# Mutating a minibinder against a bleomycin resistance protein

The target is the bleomycin resistance protein from Gordonia.

Target sequence: MTPSNVADARRAAQALRNSLALNGFPEPTDPQALEILSHTAGYPDWTSYSAALTAARPLFAVPVLRIFDVAAARRFYCEYLGCEVLFEHRFADDLPLYLRVCRGEIELDLSEHHGDGTPGSVVWIDATGLDALHGELRSRDHLTSIRPGIDRSAPGGPTMELIDPFHNVLRICESR

Starting binder, the first template: MSALEQSRRLAAKIRDPEAKREAERIVRALERIEDPEELEEAARYFLRLYKKFLRRDELREIFQ

Co-folded model of the target and the binder:
């Protein structure tokens, strides 16, 4: 099995651990298994292998979400969610803003333009460290009226929904 | 046909009144750009954002 993305590589590392244990070998830790897998793929470490797997994705989707208030969007996406602005554009000062924000591997476009995005869109986000993210957002709950929780009984795994000021929904699921 | 002229024609053909008003404001902003390279780039970006408001036959007339 040759991984084609980070998630597949993590599954392969776990399978390596299980197989070694079943065959009477010392069980490597998760980090050790990832390093071994990286070496078998021809990379010096997991950092470089995971970067290569990420860069090899032939298509990458960026959802376009409809926004109606730039200050509210910046407060939610940049201050509360901790995104950075990759670029922004206006044709003139009093015309609609278009911007791209990112956090980690997530990129979202936010558009004031008519016809861009549908108000109330839902974006599914696969995440790791959902509990850590939740804790981080709780430390910033003074910036928003939402108080998101984690639904641990959700069918796809622990899930947290963030609702922005324009009713767009970020559905963040740890489906490892 | 220049990207600015294409932009003018596109905006004129938009049927949705709010989108049309917005597009026409953008075209007026494009007309104030002095640097020809900057103007061409901005006008092409406008065309990408707003072509969705026109029918296929209208787009063919403009981009032919």
């Amino acid at each position: 099995m040759t991984p084609s993305n980070v998630a597949d590589a993590r599954r392969a590392a776990q399978a390596l651990r299980n197989s070694l244990a079943l065959n009477g070998f010392p069980e490597p830790t998760d980090p050790q298994a990832l390093e071994i897998l990286s070496h078998t793929a021809g990379y010096p470490d997991w950092t470089s292998y995971s970067a290569a797997l990420t860069a090899a994705r032939p298509l990458f989707a960026v959802p376009v979400l409809r926004i109606f208030d730039v200050a509210a969007a910046r407060r939610f996406y940049c201050e509360y969610l901790g995104c950075e602005v990759l670029f922004e554009h206006r044709f003139a000062d009093d015309l609609p803003l278009y911007l791209r924000v990112c956090r980690g591997e997530i990129e979202l476009d936010l558009s004031e333009h008519h016809g861009d995005g549908t108000p109330g869109s839902v974006v599914w986000i696969d995440a790791t460290g959902l509990d850590a993210l939740h804790g981080e957002l709780r430390s910033r709950d003074h910036l928003t009226s939402i108080r998101p929780g984690i639904d641990r009984s959700a069918p796809g795994g622990p899930t947290m929904e963030l609702i922005d000021p324009f009713h767009n929904v970020l559905r963040i699921c740890e489906s490892r | 046909m220049s990207a600015l002229e294409q932009s003018r024609r596109l905006a004129a053909k938009i049927r949705d009144p709010e989108a049309k008003r917005e597009a026409e404001r953008i075209v007026r902003a494009l007309e104030r750009i002095e640097d020809p390279e900057e103007l061409e780039e901005a006008a092409r970006y406008f065309l990408r954002l707003y072509k969705k408001f026109l029918r296929r036959d209208e787009l063919r007339e403009i981009f032919q």

All structures and binding effects here come from computation, not experiment.

## E18F/R25F/F46Y

Problem: Binder Glu18 hydrogen-bonds to target His114, Arg25 forms a salt bridge with target Asp94, and Phe46 touches target Phe91. What do three aromatic replacements do?

Solution: The predicted effect is strongly negative, and no reliable pose emerges. Lost polar bonds may contribute, but the mutations cannot be judged separately.

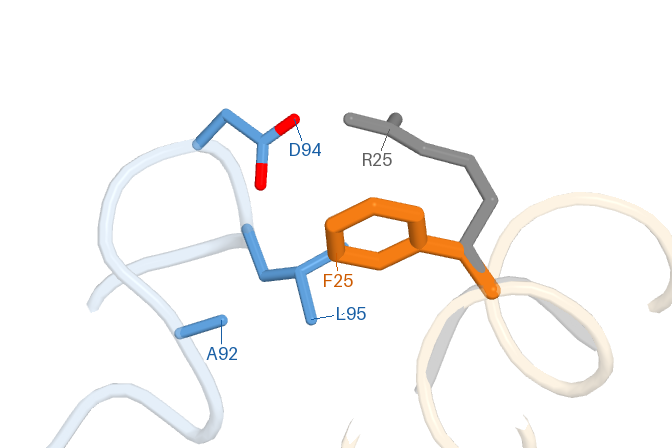
R25F is overlaid on the template's pose near target Ala92, Asp94 and Leu95, with the old side chain gray, the new orange and target residues blue. The close-ups each come from a single predicted structure, whose polar contacts are dashed; the text goes by what most predictions agree on, which may be fewer bonds.

## A19P/L30I/L49F/K52L

Problem: Binder Ala19 grazes target His114, Leu30 and Leu49 meet target Phe91, and Lys52 pairs with target Asp116. How does this mutant fare?

Solution: Predicted affinity decreases sharply, leaving the pose uncertain. Proline may disturb helix 2, and leucine cannot keep the salt bridge.

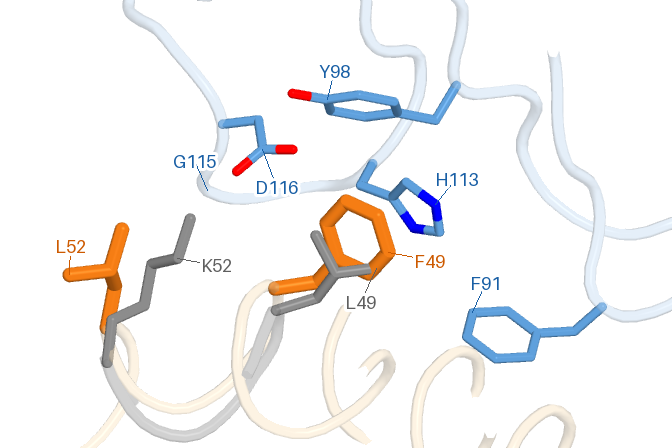
L49F/K52L is shown with target Phe91, Tyr98, His113 and Asp116.

## I26G/F46Y/Y50L

Problem: Binder Ile26 and Phe46 touch target Phe91, while Tyr50 hydrogen-bonds to target His113. What follows when all three change?

Solution: The mutant is computed to be very unfavorable, with no dependable pose. Glycine removes a packing side chain and leucine a hydroxyl; either could matter.

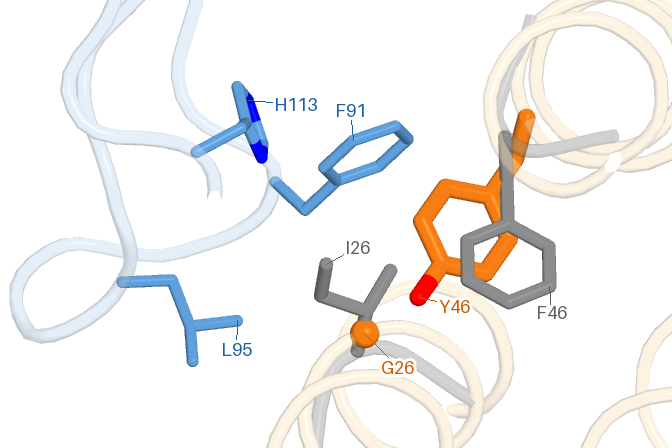
I26G/F46Y is overlaid on the template's pose near target Phe91, Leu95 and His113.

## E18L/I26M/Y45H/F46V

Problem: Binder Glu18 bonds to target His114, and Ile26, Tyr45 and Phe46 surround target Phe91. Does repacking this cluster help?

Solution: It is predicted to be very harmful. Met26 reaches target Pro96 and His113, but Leu18 makes no hydrogen bond and His45 misses target His89. Binder Leu49 and Tyr50 also lose packing, suggesting a looser fit.

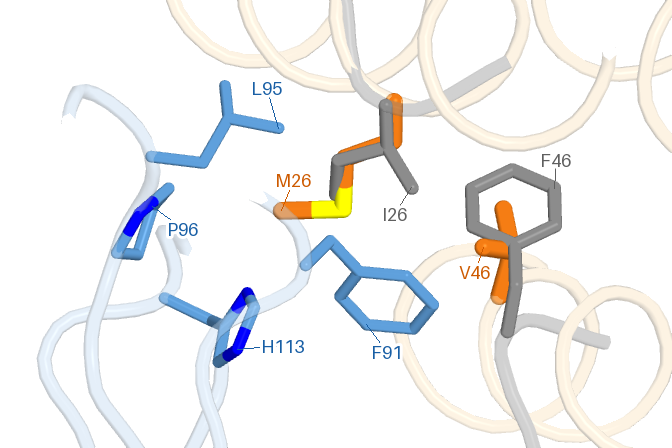
I26M/F46V is shown with target Phe91, Leu95, Pro96 and His113.

## Y50L

Problem: Tyr50, on binder helix 3, rests against target His113 and hydrogen-bonds to it. Can leucine stand in?

Solution: This mutation alone is predicted to impair binding severely, and the model cannot place the binder reliably. His113 probably needs the ring, the hydroxyl or both.

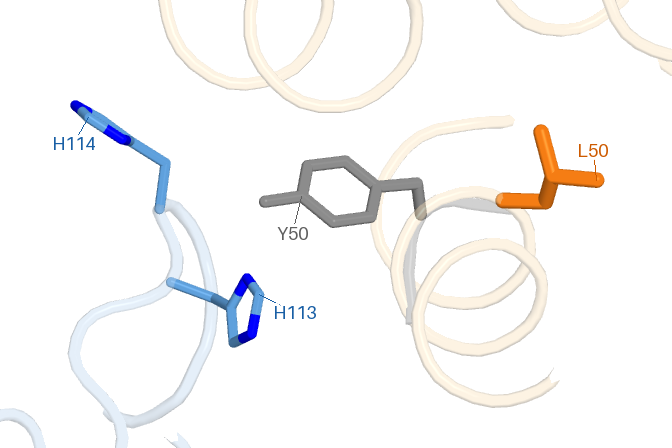
Y50L is overlaid on the template's pose near target His113 and His114.

## E22Q/Y50E/K52N

Problem: Binder Glu22 hydrogen-bonds to target His114, Tyr50 to target His113, and Lys52 to the backbone of target Gly115. Will other polar residues serve?

Solution: Predicted affinity falls steeply, without a trustworthy pose. Losing Tyr50 could be enough, given the previous mutant.

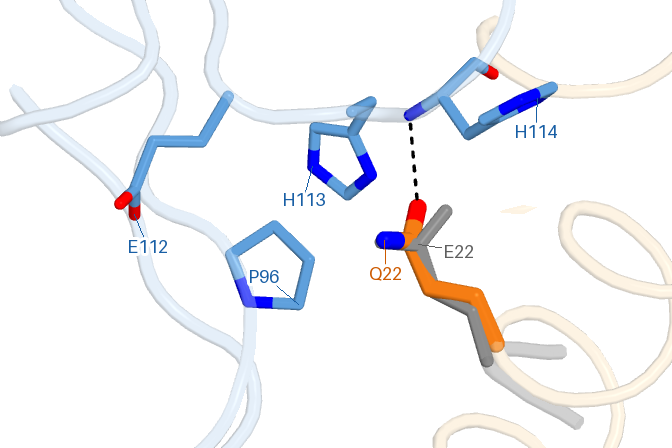
E22Q is shown with target Pro96, His113 and His114.

## I26M

Problem: Ile26, on binder helix 2, lies against target Phe91 and Leu95. What does methionine do on its own?

Solution: The predicted effect is heavily negative, and the pose is unresolved. Both residues are hydrophobic, so isoleucine's compact, branched shape likely matters.

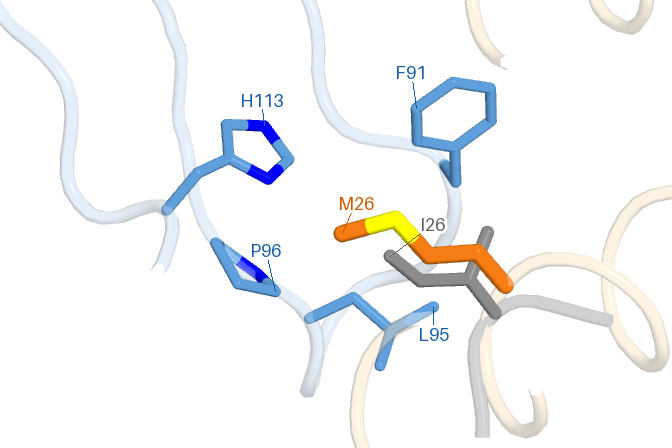
I26M is shown with target Phe91, Leu95, Pro96 and His113.

## I26V/Y45T/L49Y

Problem: Binder Ile26, Tyr45 and Leu49 share target Phe91. What if the first two shrink and the third grows?

Solution: The combination is computed to be unfavorable. Tyr49 keeps leucine's partners, but Val26 loses target Leu95 and Thr45 loses target His89. Binder Glu22 gains a bond to target His113 while Phe53 leaves target His114. Reduced packing may explain the decline.

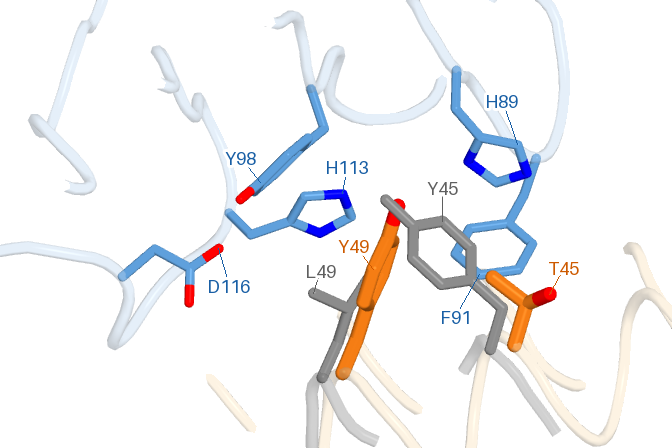
Y45T/L49Y is shown with target His89, Phe91, Tyr98 and His113.

## R25K/I26F/L49F

Problem: Binder Arg25 pairs with target Asp94, while Ile26 and Leu49 contact target Phe91. How do lysine and two rings compare?

Solution: They are predicted to be highly harmful, yielding no credible pose. Lysine preserves the charge, but the rings may crowd Phe91.

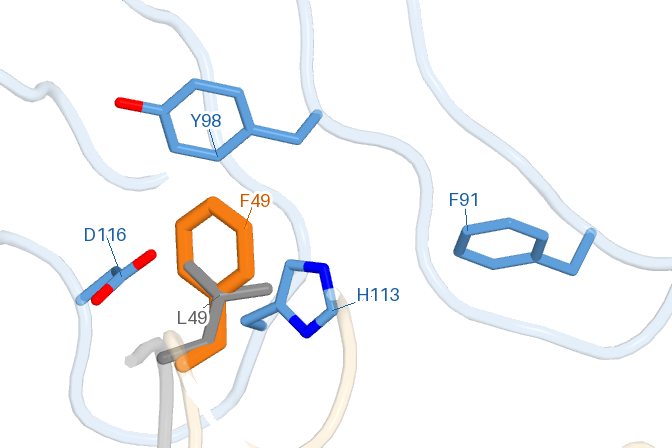
L49F is shown with target Phe91, Tyr98 and His113.

## A42E

Problem: Ala42, on binder helix 3, only brushes target Phe91. What does a longer, acidic side chain do?

Solution: Predicted affinity increases, and this mutant becomes the template. Glu42 lies against target His89 and Phe91 and hydrogen-bonds to His89, probably supplying reach and a polar partner that alanine lacks.

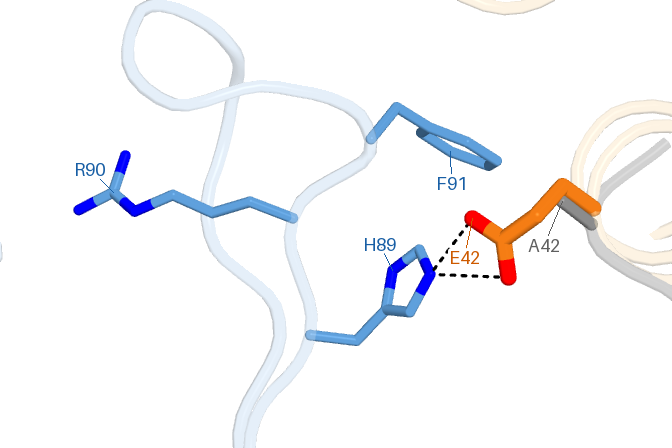
A42E is shown with target His89, Arg90 and Phe91.

## R9I/R15E/E22W/Y45F

Problem: Binder Arg9 and Arg15 lack steady target contacts, Glu22 bonds to target His114, and Tyr45 touches target His89 and Phe91. What do these four mutations do?

Solution: Together they are predicted to improve binding, and all are carried forward. Trp22 covers target Leu95 and Pro96, and Phe45 adds target Tyr98. This packing may outweigh the lost His114 hydrogen bonds from binder positions 18 and 22, and Ile26's lost contact with Leu95. No single mutation can be credited.

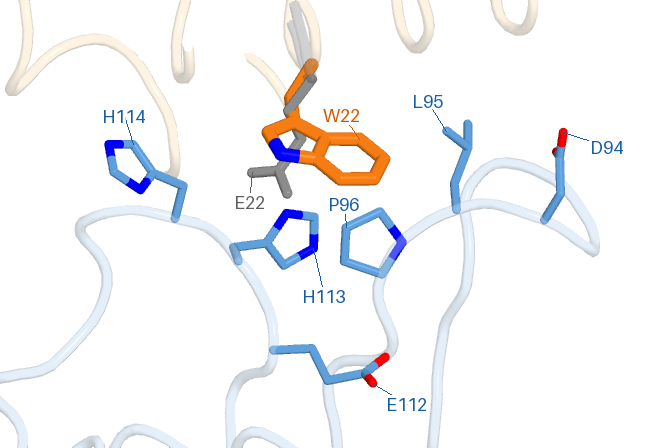
E22W is shown with target Leu95, Pro96 and His114.

## L47A

Problem: Leu47, on binder helix 3, has no lasting target contact. Does trimming it matter?

Solution: The mutation is predicted to be harmless but no real help, so the template stays. Ala47 also stays clear of the target. Small gains elsewhere, including a bond from binder Asp16 to target His114, bring no evident advantage.

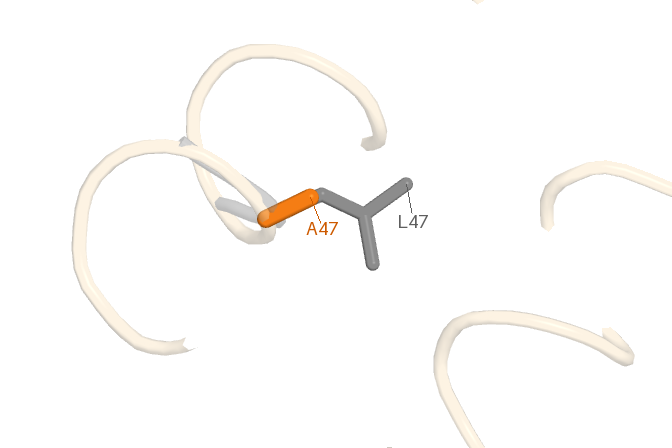
L47A is shown with no target residue close enough to draw.

## E18D/I26F/F46Y/K52M

Problem: Binder Glu18 touches target His114, Ile26 and Phe46 flank target Phe91, and Lys52 pairs with target Asp116. How does this set fare?

Solution: The predicted effect is strongly negative, with no convincing placement. Crowding at Phe91 and the missing lysine charge are both plausible causes.

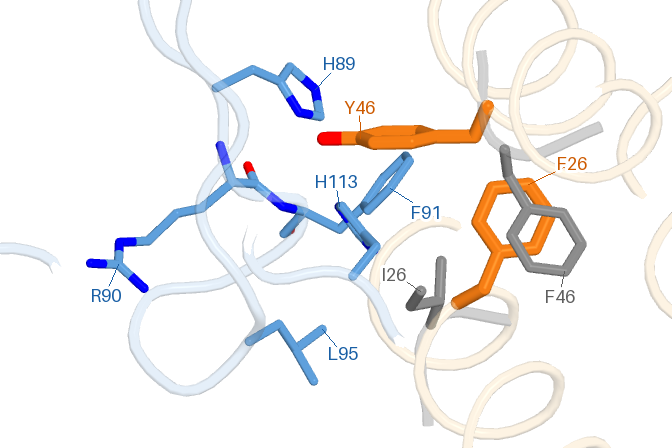
I26F/F46Y is overlaid on the template's pose near target His89, Phe91 and Leu95.

## E42A/L49Y/Y50F/F53Y

Problem: Binder Glu42 bonds to target His89, Leu49 and Tyr50 meet target His113, and Phe53 touches target His114. What happens when all four change?

Solution: Predicted affinity decreases greatly, and the pose becomes unreliable. Neither Ala42 nor Phe50 can keep its predecessor's side-chain hydrogen bond, which may contribute.

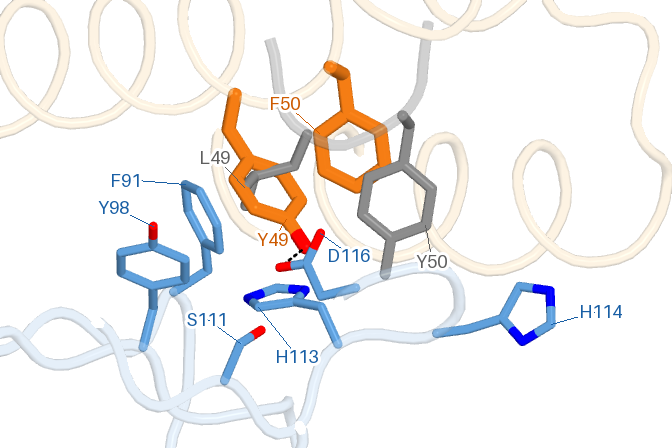
L49Y/Y50F is shown with target Phe91, Tyr98, His113 and His114.

## Q6M/L47A/R48L

Problem: Binder Gln6, on helix 1, and Leu47 and Arg48, on helix 3, make no steady target contacts. Does replacing them change anything?

Solution: The mutant is computed to be favorable and becomes the template. The new residues also lack steady target contacts. Binder Ala29 and Glu42 gain contact with target Phe91, but they do so with L47A alone too, so contacts do not explain the improvement.

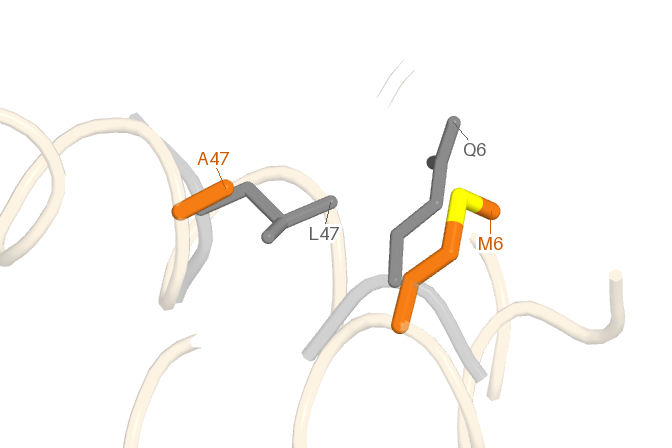
Q6M/L47A is shown with no target residue near enough to draw.

## E42A

Problem: Binder Glu42 hydrogen-bonds to target His89 and touches target Phe91. What does restoring alanine do here?

Solution: The reversal is predicted to impair binding. Ala42 keeps Phe91 but loses His89, supporting the inference that reaching this histidine is glutamate's contribution.

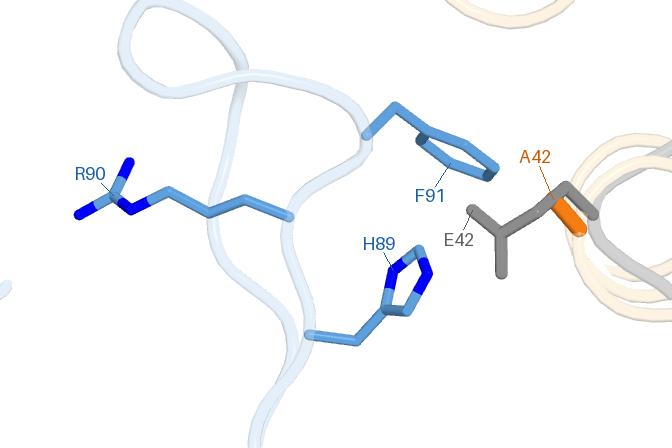
E42A is shown with target His89, Arg90 and Phe91.

## I26F

Problem: Binder Ile26 now touches only target Phe91. How does an aromatic ring suit this spot?

Solution: It is computed to be highly unfavorable, and no clear pose remains. As with methionine, a longer side chain seems to fit poorly.

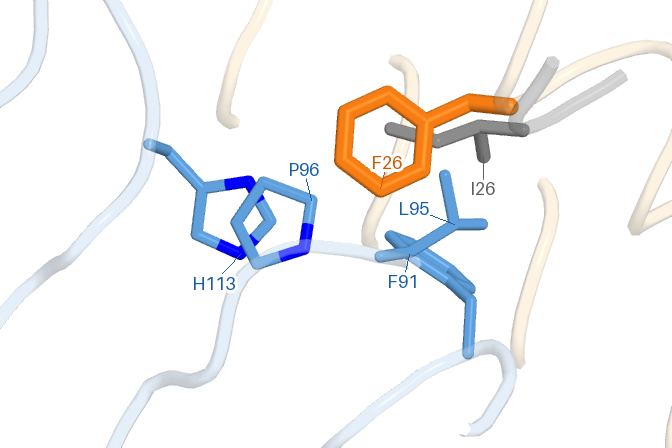
I26F is shown with target Phe91, Leu95, Pro96 and His113.

## I26V/F45W/F46R/Y50N

Problem: Binder Ile26, Phe45 and Phe46 contact target Phe91, and Tyr50 bonds to target His113. What does this reshaping do?

Solution: Predicted affinity drops sharply, with the binder's position in doubt. Arginine brings charge into a hydrophobic cluster, although losing Tyr50 might suffice.

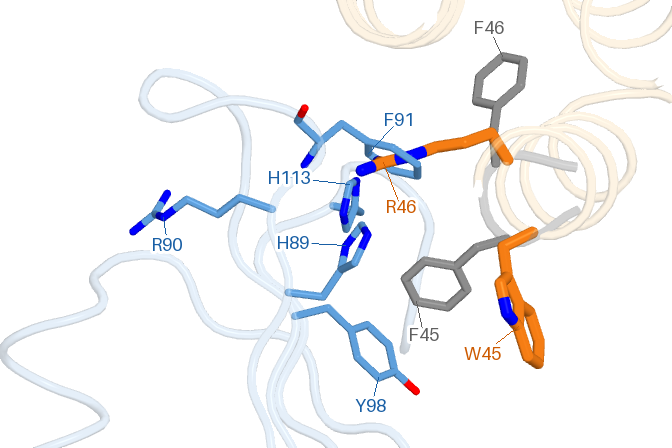
F45W/F46R is overlaid on the template's pose near target His89, Phe91 and Tyr98.

## R25Y

Problem: Binder Arg25 touches target Leu95 and holds target Asp94 through a salt bridge and a backbone hydrogen bond. Can tyrosine substitute?

Solution: The predicted effect is negative. Tyr25 keeps Leu95 but loses both links to Asp94, suggesting that packing cannot replace them.

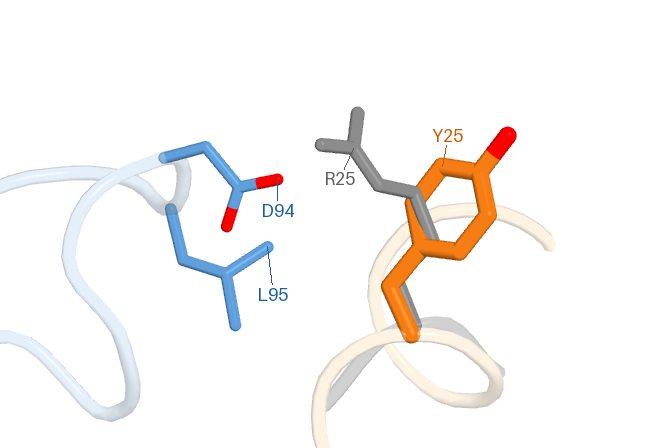
R25Y is shown with target Asp94 and Leu95.

## What the predictions favor

The best design carries Q6M/R9I/R15E/E22W/A42E/Y45F/L47A/R48L. Its modelled interface is confident, and it is predicted to bind far better than the starting binder.

Final sequence: MSALEMSRILAAKIEDPEAKRWAERIVRALERIEDPEELEEEARFFALLYKKFLRRDELREIFQ

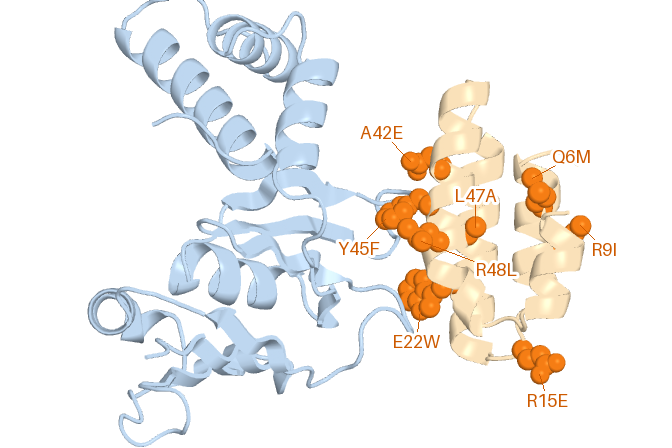
The final complex shows the target in pale blue, the binder in pale orange and the changed side chains as orange spheres.

The predictions favor a close-fitting hydrophobic cluster around target Phe91, formed by binder Ile26, Ala29, Leu30, Phe45, Phe46 and Leu49. Binder Trp22 extends this surface over target Leu95 and Pro96, although its benefit is seen only alongside other mutations.

Around that cluster, single mutations support three polar residues on the binder: Glu42 for target His89, Arg25 for target Asp94 and Tyr50 for target His113. Binder Lys52 pairs with target Asp116, and Glu18 and Phe53 touch target His114, but none of these is tested alone.

The predictions argue against methionine or phenylalanine at binder position 26, and against giving up the polar side chains at 25, 42 and 50, even when the replacement still touches the target.